User: How does a nanobody grip a surface where greasy side chains sit among charged and polar ones? The target is RayT, a REP element-mobilizing transposase from Sporomusaceae.

Target sequence: MARQARQKSSSGIYHILLRGINRQIIFEDDEDKEKFLECVSFYKAGCHYEVYGYCLMDNHIHLVIKENGTDIGAIMKRIGVRYVAWYNRKYYRCGHLFQDRFQSEPVETDSYLLTVLRYIHQNPVRAGLIQSLSEGWSSSYSAYFEANSLVDSSYILKMFSSDDEDARRQFNRFMQVADDAVPNLVYKEPVLLRDEEARVLIQQLTNIRTPLELQTMKKPDRDEVLRKIKQIEGLSTRQIARLTGISQSVIARA

Starting nanobody: QVQLVESGGGLVQAGGSLRLSCAASGRTFDTLAMAWFRQAPGKEREFVAAVLAETVTEYADSVKGRFTISRDNAKNTVFLQMNSLKPEDTAVYYCAANYPVRDLPRLEEYDYWGQGTQVTVSS

The two are predicted to dock like this:
Amino acid sequence: MARQARQKSSSGIYHILLRGINRQIIFEDDEDKEKFLECVSFYKAGCHYEVYGYCLMDNHIHLVIKENGTDIGAIMKRIGVRYVAWYNRKYYRCGHLFQDRFQSEPVETDSYLLTVLRYIHQNPVRAGLIQSLSEGWSSSYSAYFEANSLVDSSYILKMFSSDDEDARRQFNRFMQVADDAVPNLVYKEPVLLRDEEARVLIQQLTNIRTPLELQTMKKPDRDEVLRKIKQIEGLSTRQIARLTGISQSVIARA
Amino acid sequence: QVQLVESGGGLVQAGGSLRLSCAASGRTFDTLAMAWFRQAPGKEREFVAAVLAETVTEYADSVKGRFTISRDNAKNTVFLQMNSLKPEDTAVYYCAANYPVRDLPRLEEYDYWGQGTQVTVSS
């Protein structure tokens, strides 16, 4: 299948969604999130991009980046390679962590830029991870109210007012508006399954009654069955491995 | 929940100026997207200008350079300064608003509307 070309942004601003293969966890702890932000910061000087926002969820990332000279594909590849190398070393893994192709949309108006920032800052509240925007550090929200070398907050704040204190007040009020409008690029949260529910669905889809049946299949047949199991929404590769007795690496490669 | 009241319409000769006002009521006026639309007799309502934040504004091509939208958050009021008026600007001008607006010129994005004020430009 031919790949679709990335839609180019005339403003140079992109909203980016980067996610783990099979919706797997990409941040196990706060150190992992801190490292990802370090990777984004590491390449800023050389690639000259600006960062307007981020949200780090356990299995996906939202970024809002303005490219300047270095194209967004190259930027994301550099950041991803650095983070994955570190993550694999920390967790004794090899292979890919992220889906090969990140999703992106151009952000061509200031009004849409503000809408995307509100959406990504509110995402942890919608997910029930924090009760208010000020509670979390995993998003760029707090960077708008303190000195921050990663987030280029003045670009956004000047939209609201030339006076810094007034700009932050207006920004905060804007970020707090309950927004039932959804931007074009969203992450759909998986519905997580209990092991009992997952076993029933696996059996119904594949007619496999025991883990041994799957484990003893020849590779072509086993991998076809694993591909069907991987399509079940709400089922992680960790959970598949637990339920089938087949290693995560075999499942990921199927 | 948002009430909008327009004023400032009237009759003016071509080349003249008018300033329209729209007073809004609401808890978070400074986060409200505000727009002006207009409707000439027998025509569809069309976009004129919008403001979301101090530098976040849009204008219809037909009014760019002649009209200026601005807002005074202390007075909960949005203004439309109309200069170099033409007979083609004759219409009822409507103030519109909504909190979640992605596409400022899109009429369907606005839930709150004023009653309208007549602007008539004579040749």

Advisor: It has to cover the nonpolar groups while giving the polar ones partners to replace their water, here across helices and neighboring loops. All structures and outcomes below come from prediction, not laboratory measurement. Numbering runs sequentially along each chain, not by an antibody scheme. Each variant is compared with the reference, the best design so far.

User: Take L104Q in the binder's CDR3. Keep or toss, binding-wise?

Advisor: Toss; predicted binding worsens sharply. L104 rests against target S111, and with glutamine the complex has no reliable pose. A polar amide probably cannot replace leucine's nonpolar contact, even beside a serine.

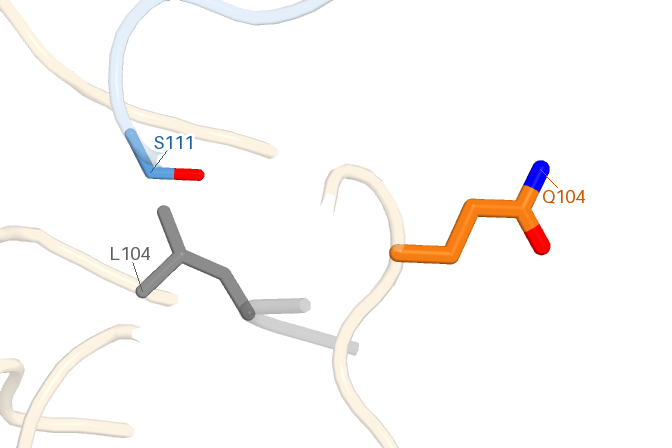
L104Q laid onto the reference pose near target S111, with the old side chain gray, the new one orange and the target blue. These views use one predicted model apiece and draw its polar contacts as dashes; only those that persist from model to model count as bonds in the text.

User: Is the D30Q variant, in CDR1, worse at binding than the reference?

Advisor: Yes, it is predicted to be far worse. Binder D30 lies against target R173 and forms a salt bridge with it. Glutamine can hydrogen-bond but has no charge, and the pose becomes uncertain, suggesting that the ion pair matters.

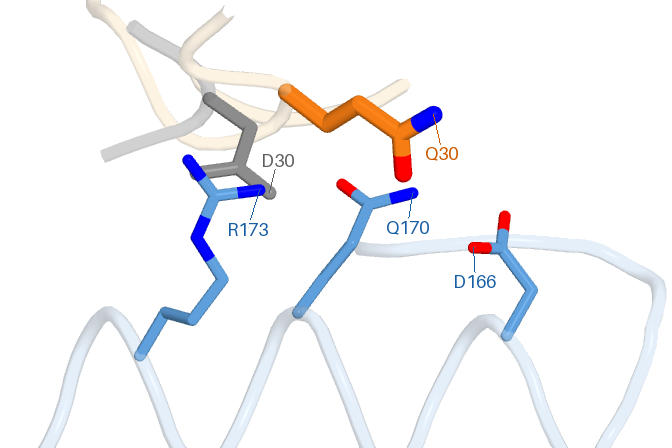
D30Q with target D166, Q170 and R173.

User: Does A53S in CDR2 compromise recognition of the target?

Advisor: Yes, predicted recognition is badly compromised. Binder A53 meets target F160, whereas the serine variant cannot be placed with confidence. The added hydroxyl may lose water beside that aromatic ring without finding a good partner.

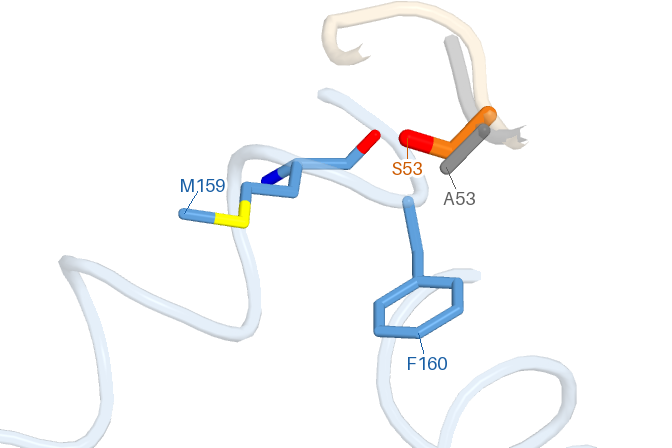
A53S laid onto the reference pose, with target M159 and F160.

User: L52Q, next door: keep or toss?

Advisor: Toss; expected binding falls steeply. Binder L52 sits against target S111 and F174, and glutamine leaves no dependable arrangement. The likely cost is putting a polar group where leucine covers a phenylalanine.

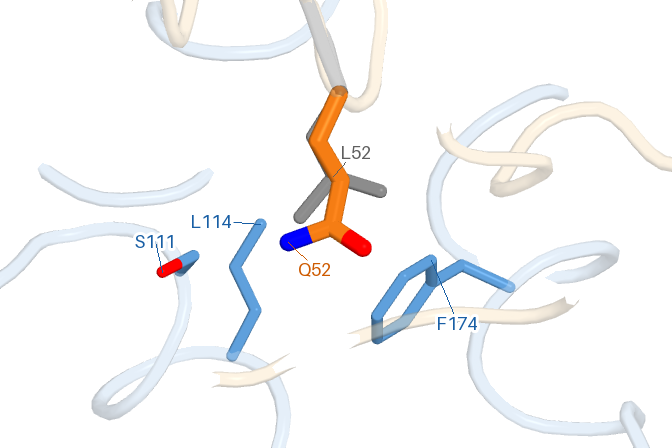
L52Q laid onto the reference pose, with target S111, L114 and F174.

User: Does the L104Y variant bind worse than the reference?

Advisor: Yes, much worse in the prediction. Leucine's contact with target S111 gives way to an unsettled pose. Tyrosine offers plenty of nonpolar surface, but its long, flat ring may not fit the same space.

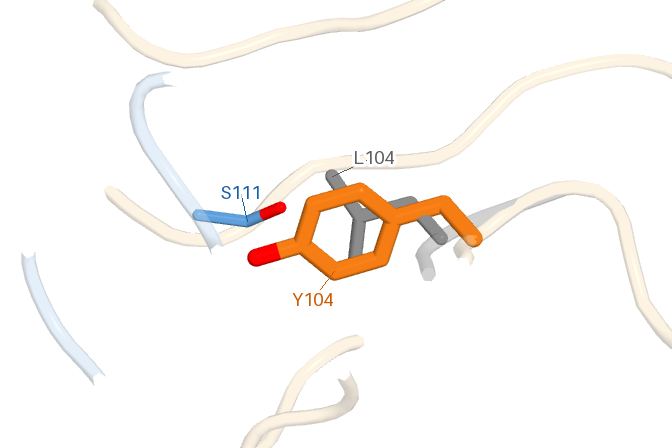
L104Y laid onto the reference pose, with target S111.

User: And does L104T compromise recognition?

Advisor: Yes, computed recognition suffers severely, again without a trustworthy pose. Threonine is shorter and more polar than leucine, so it may fail to reproduce the fit against target S111.

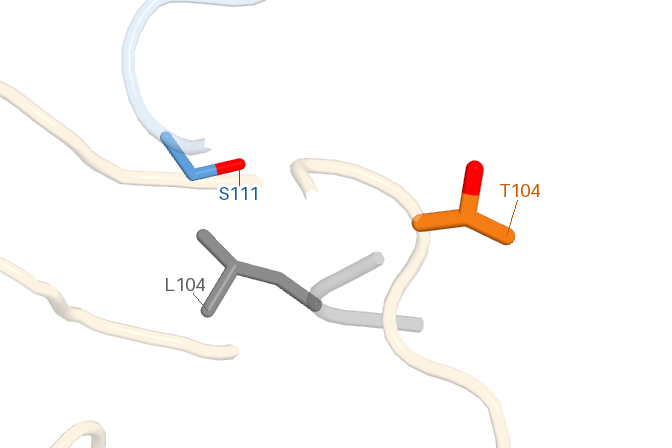
L104T laid onto the reference pose, with target S111.

User: T28V in CDR1: keep or toss?

Advisor: Toss; predicted binding worsens, though less drastically. Binder T28 only grazes target R173, yet valine leaves the placement in doubt. The shapes are similar, so swapping a hydroxyl for a methyl beside a positive charge is a plausible cause.

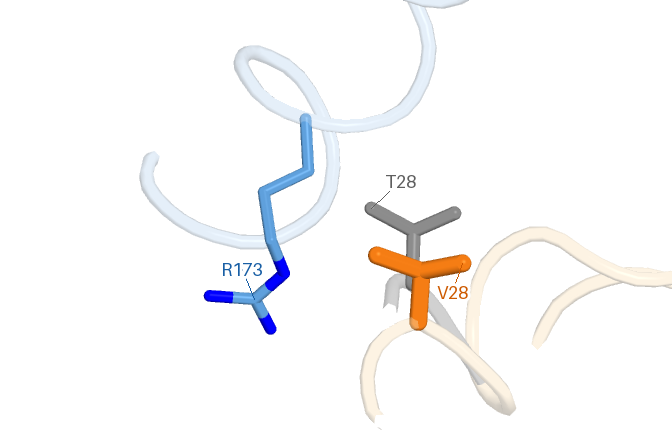
T28V with target R173.

User: Is the R27E variant, also in CDR1, a worse binder than the reference?

Advisor: No, it is predicted to be about equivalent. Neither side chain makes lasting contact with the target, which may explain why reversing the charge matters so little. Binder Y99 settles against target V177 without evident benefit, and R27 stays.

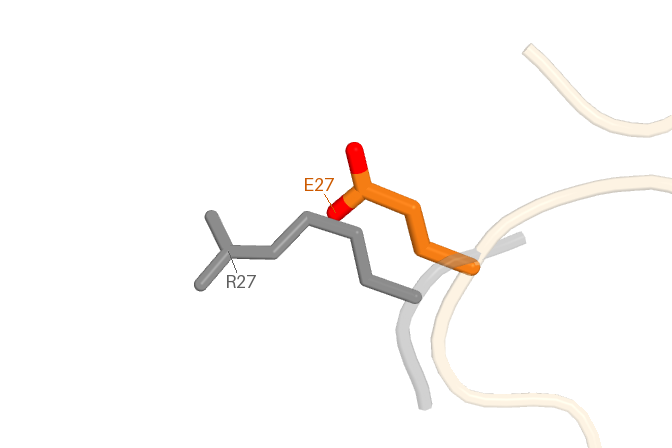
R27E, with no target residue close enough to draw.

User: Does L52F compromise recognition?

Advisor: Yes, modelled recognition deteriorates greatly. In place of leucine's contacts with target S111 and F174, there is no convincing pose. Since glutamine also fares badly, the position seems to need leucine's shape as well as its nonpolar character.

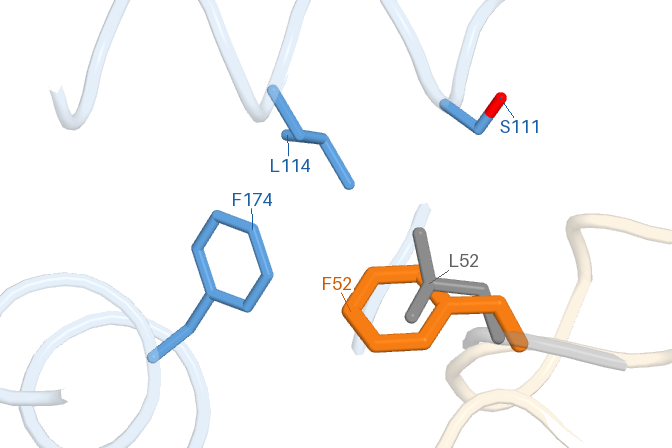
L52F with target S111, L114 and F174.

User: T28D: keep or toss?

Advisor: Keep; predicted binding improves. Threonine's glancing contact with target R173 becomes a salt bridge, and the backbone of binder V101 gains a hydrogen bond to target S111. Taken with the valine result, this suggests that position 28 rewards a side chain complementary to arginine's charge. The T28D variant becomes the reference.

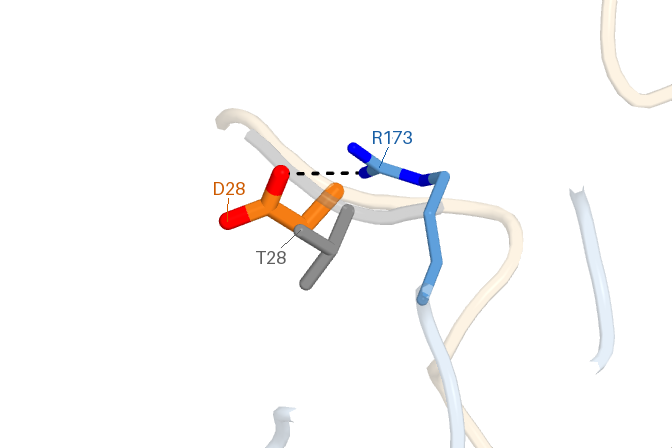
T28D with target R173.

User: Is E58A, in CDR2, worse at binding than this new reference?

Advisor: No, expected binding is about the same. Binder E58 merely brushes target T109, and alanine makes no persistent contact. The bond from binder V101 to target S111 also disappears, so neither interaction looks essential. The substitution is not carried forward.

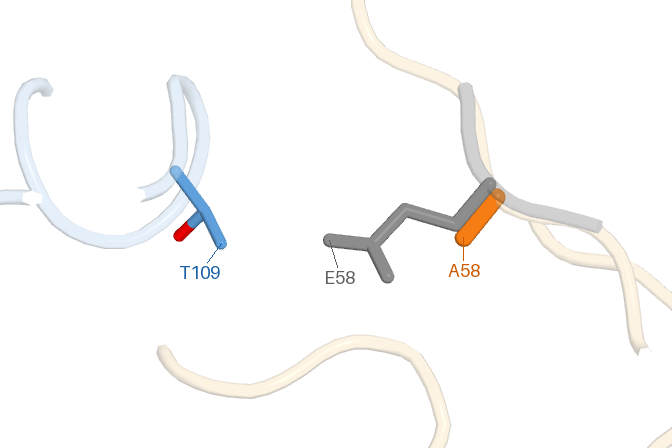
E58A with target T109.

User: Does L104V compromise recognition?

Advisor: Yes, predicted recognition drops heavily. Valine hardly reaches target S111. Binder L52 loses target F174, binder R102 loses target T115, and the V101 bond goes. New hydrogen bonds, from binder T55 to the target M159 backbone and binder E58 to target S111, do not compensate. All the replacements at 104 point to a need for leucine's particular reach and shape.

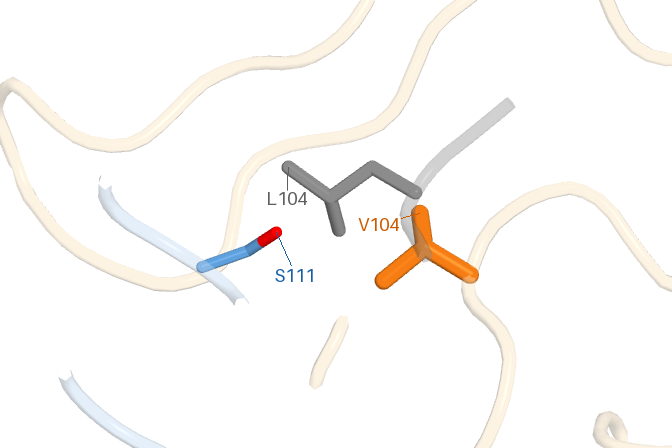
L104V with target S111.

User: Y99P in CDR3: keep or toss?

Advisor: Either; computed binding is essentially unaffected, so the reference keeps Y99. Tyrosine skims target R118 and V177, while proline skims V177 and D179, and the binder's V101 bond is lost. The ring apparently contributes little here.

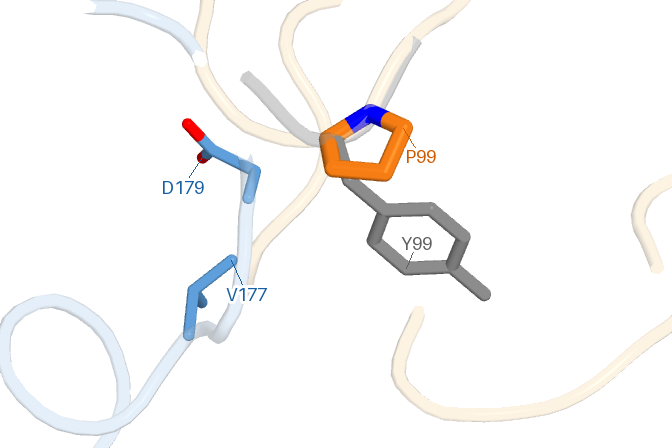
Y99P with target V177 and D179.

User: Is the D103I variant, in the same loop, worse than the reference?

Advisor: Yes, far worse by prediction. Isoleucine makes fuller contact with target S111 than aspartate does, but binder R102 loses target Y112 and the V101 bond disappears. So does a salt bridge the reference makes between binder D30 and target R169. The bulkier, nonpolar residue may shift CDR3, gaining locally at its neighbors' expense.

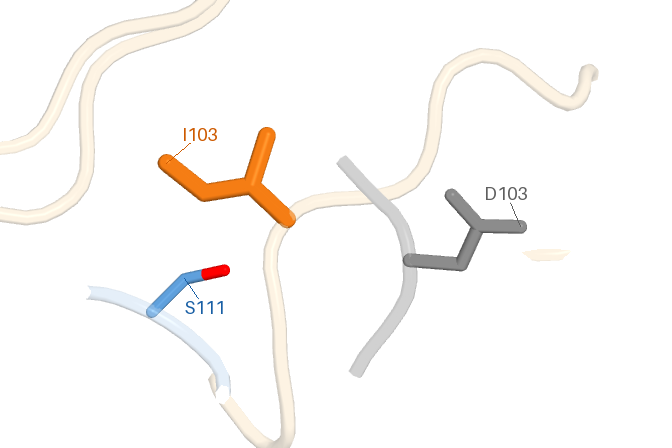
D103I beside target S111, with the old binder laid onto the new pose.

User: Does A53L compromise recognition?

Advisor: Yes, predicted recognition is strongly compromised. Leucine touches target M159 as well as F160, but binder E54 and T55 lose their backbone-to-backbone hydrogen bonds with M159, and the D30 bridge to target R169 breaks. A different bond from T55 to the M159 backbone and a contact between binder P100 and target D179 do not make up for it. Leucine probably pushes CDR2 away; given the serine result, this position seems to need something both small and nonpolar.

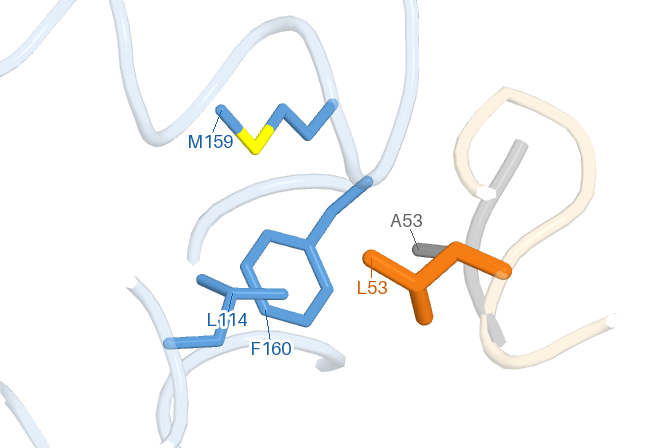
A53L with target L114, M159 and F160.

User: P100A in CDR3: keep or toss?

Advisor: Keep; modelled binding improves, and this variant becomes the reference. Proline and alanine both lie against target A181. Binder E54 gains contact with target F160, while the V101 bond and the D30 bridge to target R169 are lost. Removing proline's constraint may let the binder seat better, but the contacts do not clearly explain the gain.

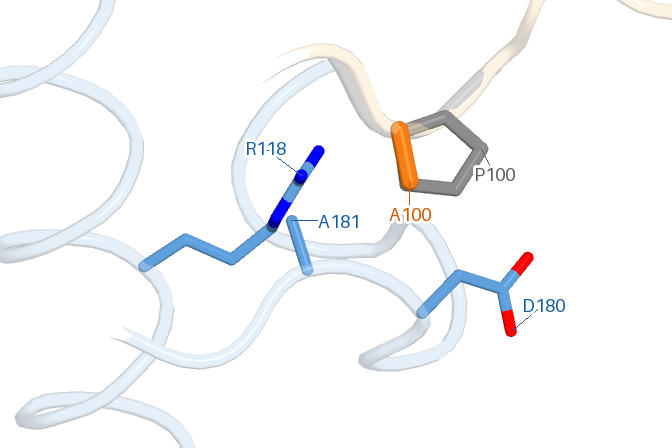
P100A with target R118, D180 and A181.

User: Which design is best overall?

Advisor: The one carrying T28D and P100A. It is predicted to bind far better than the starting nanobody, with a confidently modelled interface.

Final sequence: QVQLVESGGGLVQAGGSLRLSCAASGRDFDTLAMAWFRQAPGKEREFVAAVLAETVTEYADSVKGRFTISRDNAKNTVFLQMNSLKPEDTAVYYCAANYAVRDLPRLEEYDYWGQGTQVTVSS

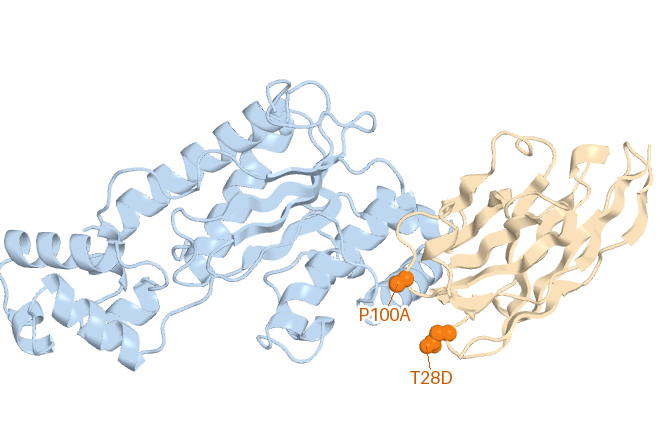
The whole final complex, with the target pale blue, the binder pale orange and the side chains that differ from the start as orange spheres.

User: So what does this target want from a binder?

Advisor: In CDR1, the predictions favor negative charge around target R173. Binder D28 and D30 both form salt bridges with it, while T31 lies against R173 and V177.

In CDR2, they favor a close fit: leucine at 52 against target S111 and F174, and alanine at 53 against F160. That appears to let binder E54 and T55 pair their backbones with target M159, with V56 covering target D110, S111 and M159.

In CDR3, they favor alanine over proline at 100, aspartate over isoleucine at 103, and leucine at 104 against target S111. Binder R102 contacts target Y112 and T115 and hydrogen-bonds to S111, N184 and the V182 backbone, though no substitution tests its importance. Binder positions 27, 58 and 99 tolerate the changes tried.

The predictions argue against removing the charge at 30, putting valine at 28, adding polarity or bulk at 52 or 53, and making 104 shorter, bulkier or more polar. Above all, they disfavor a new local contact that comes at the cost of the backbone pairing and packing around it.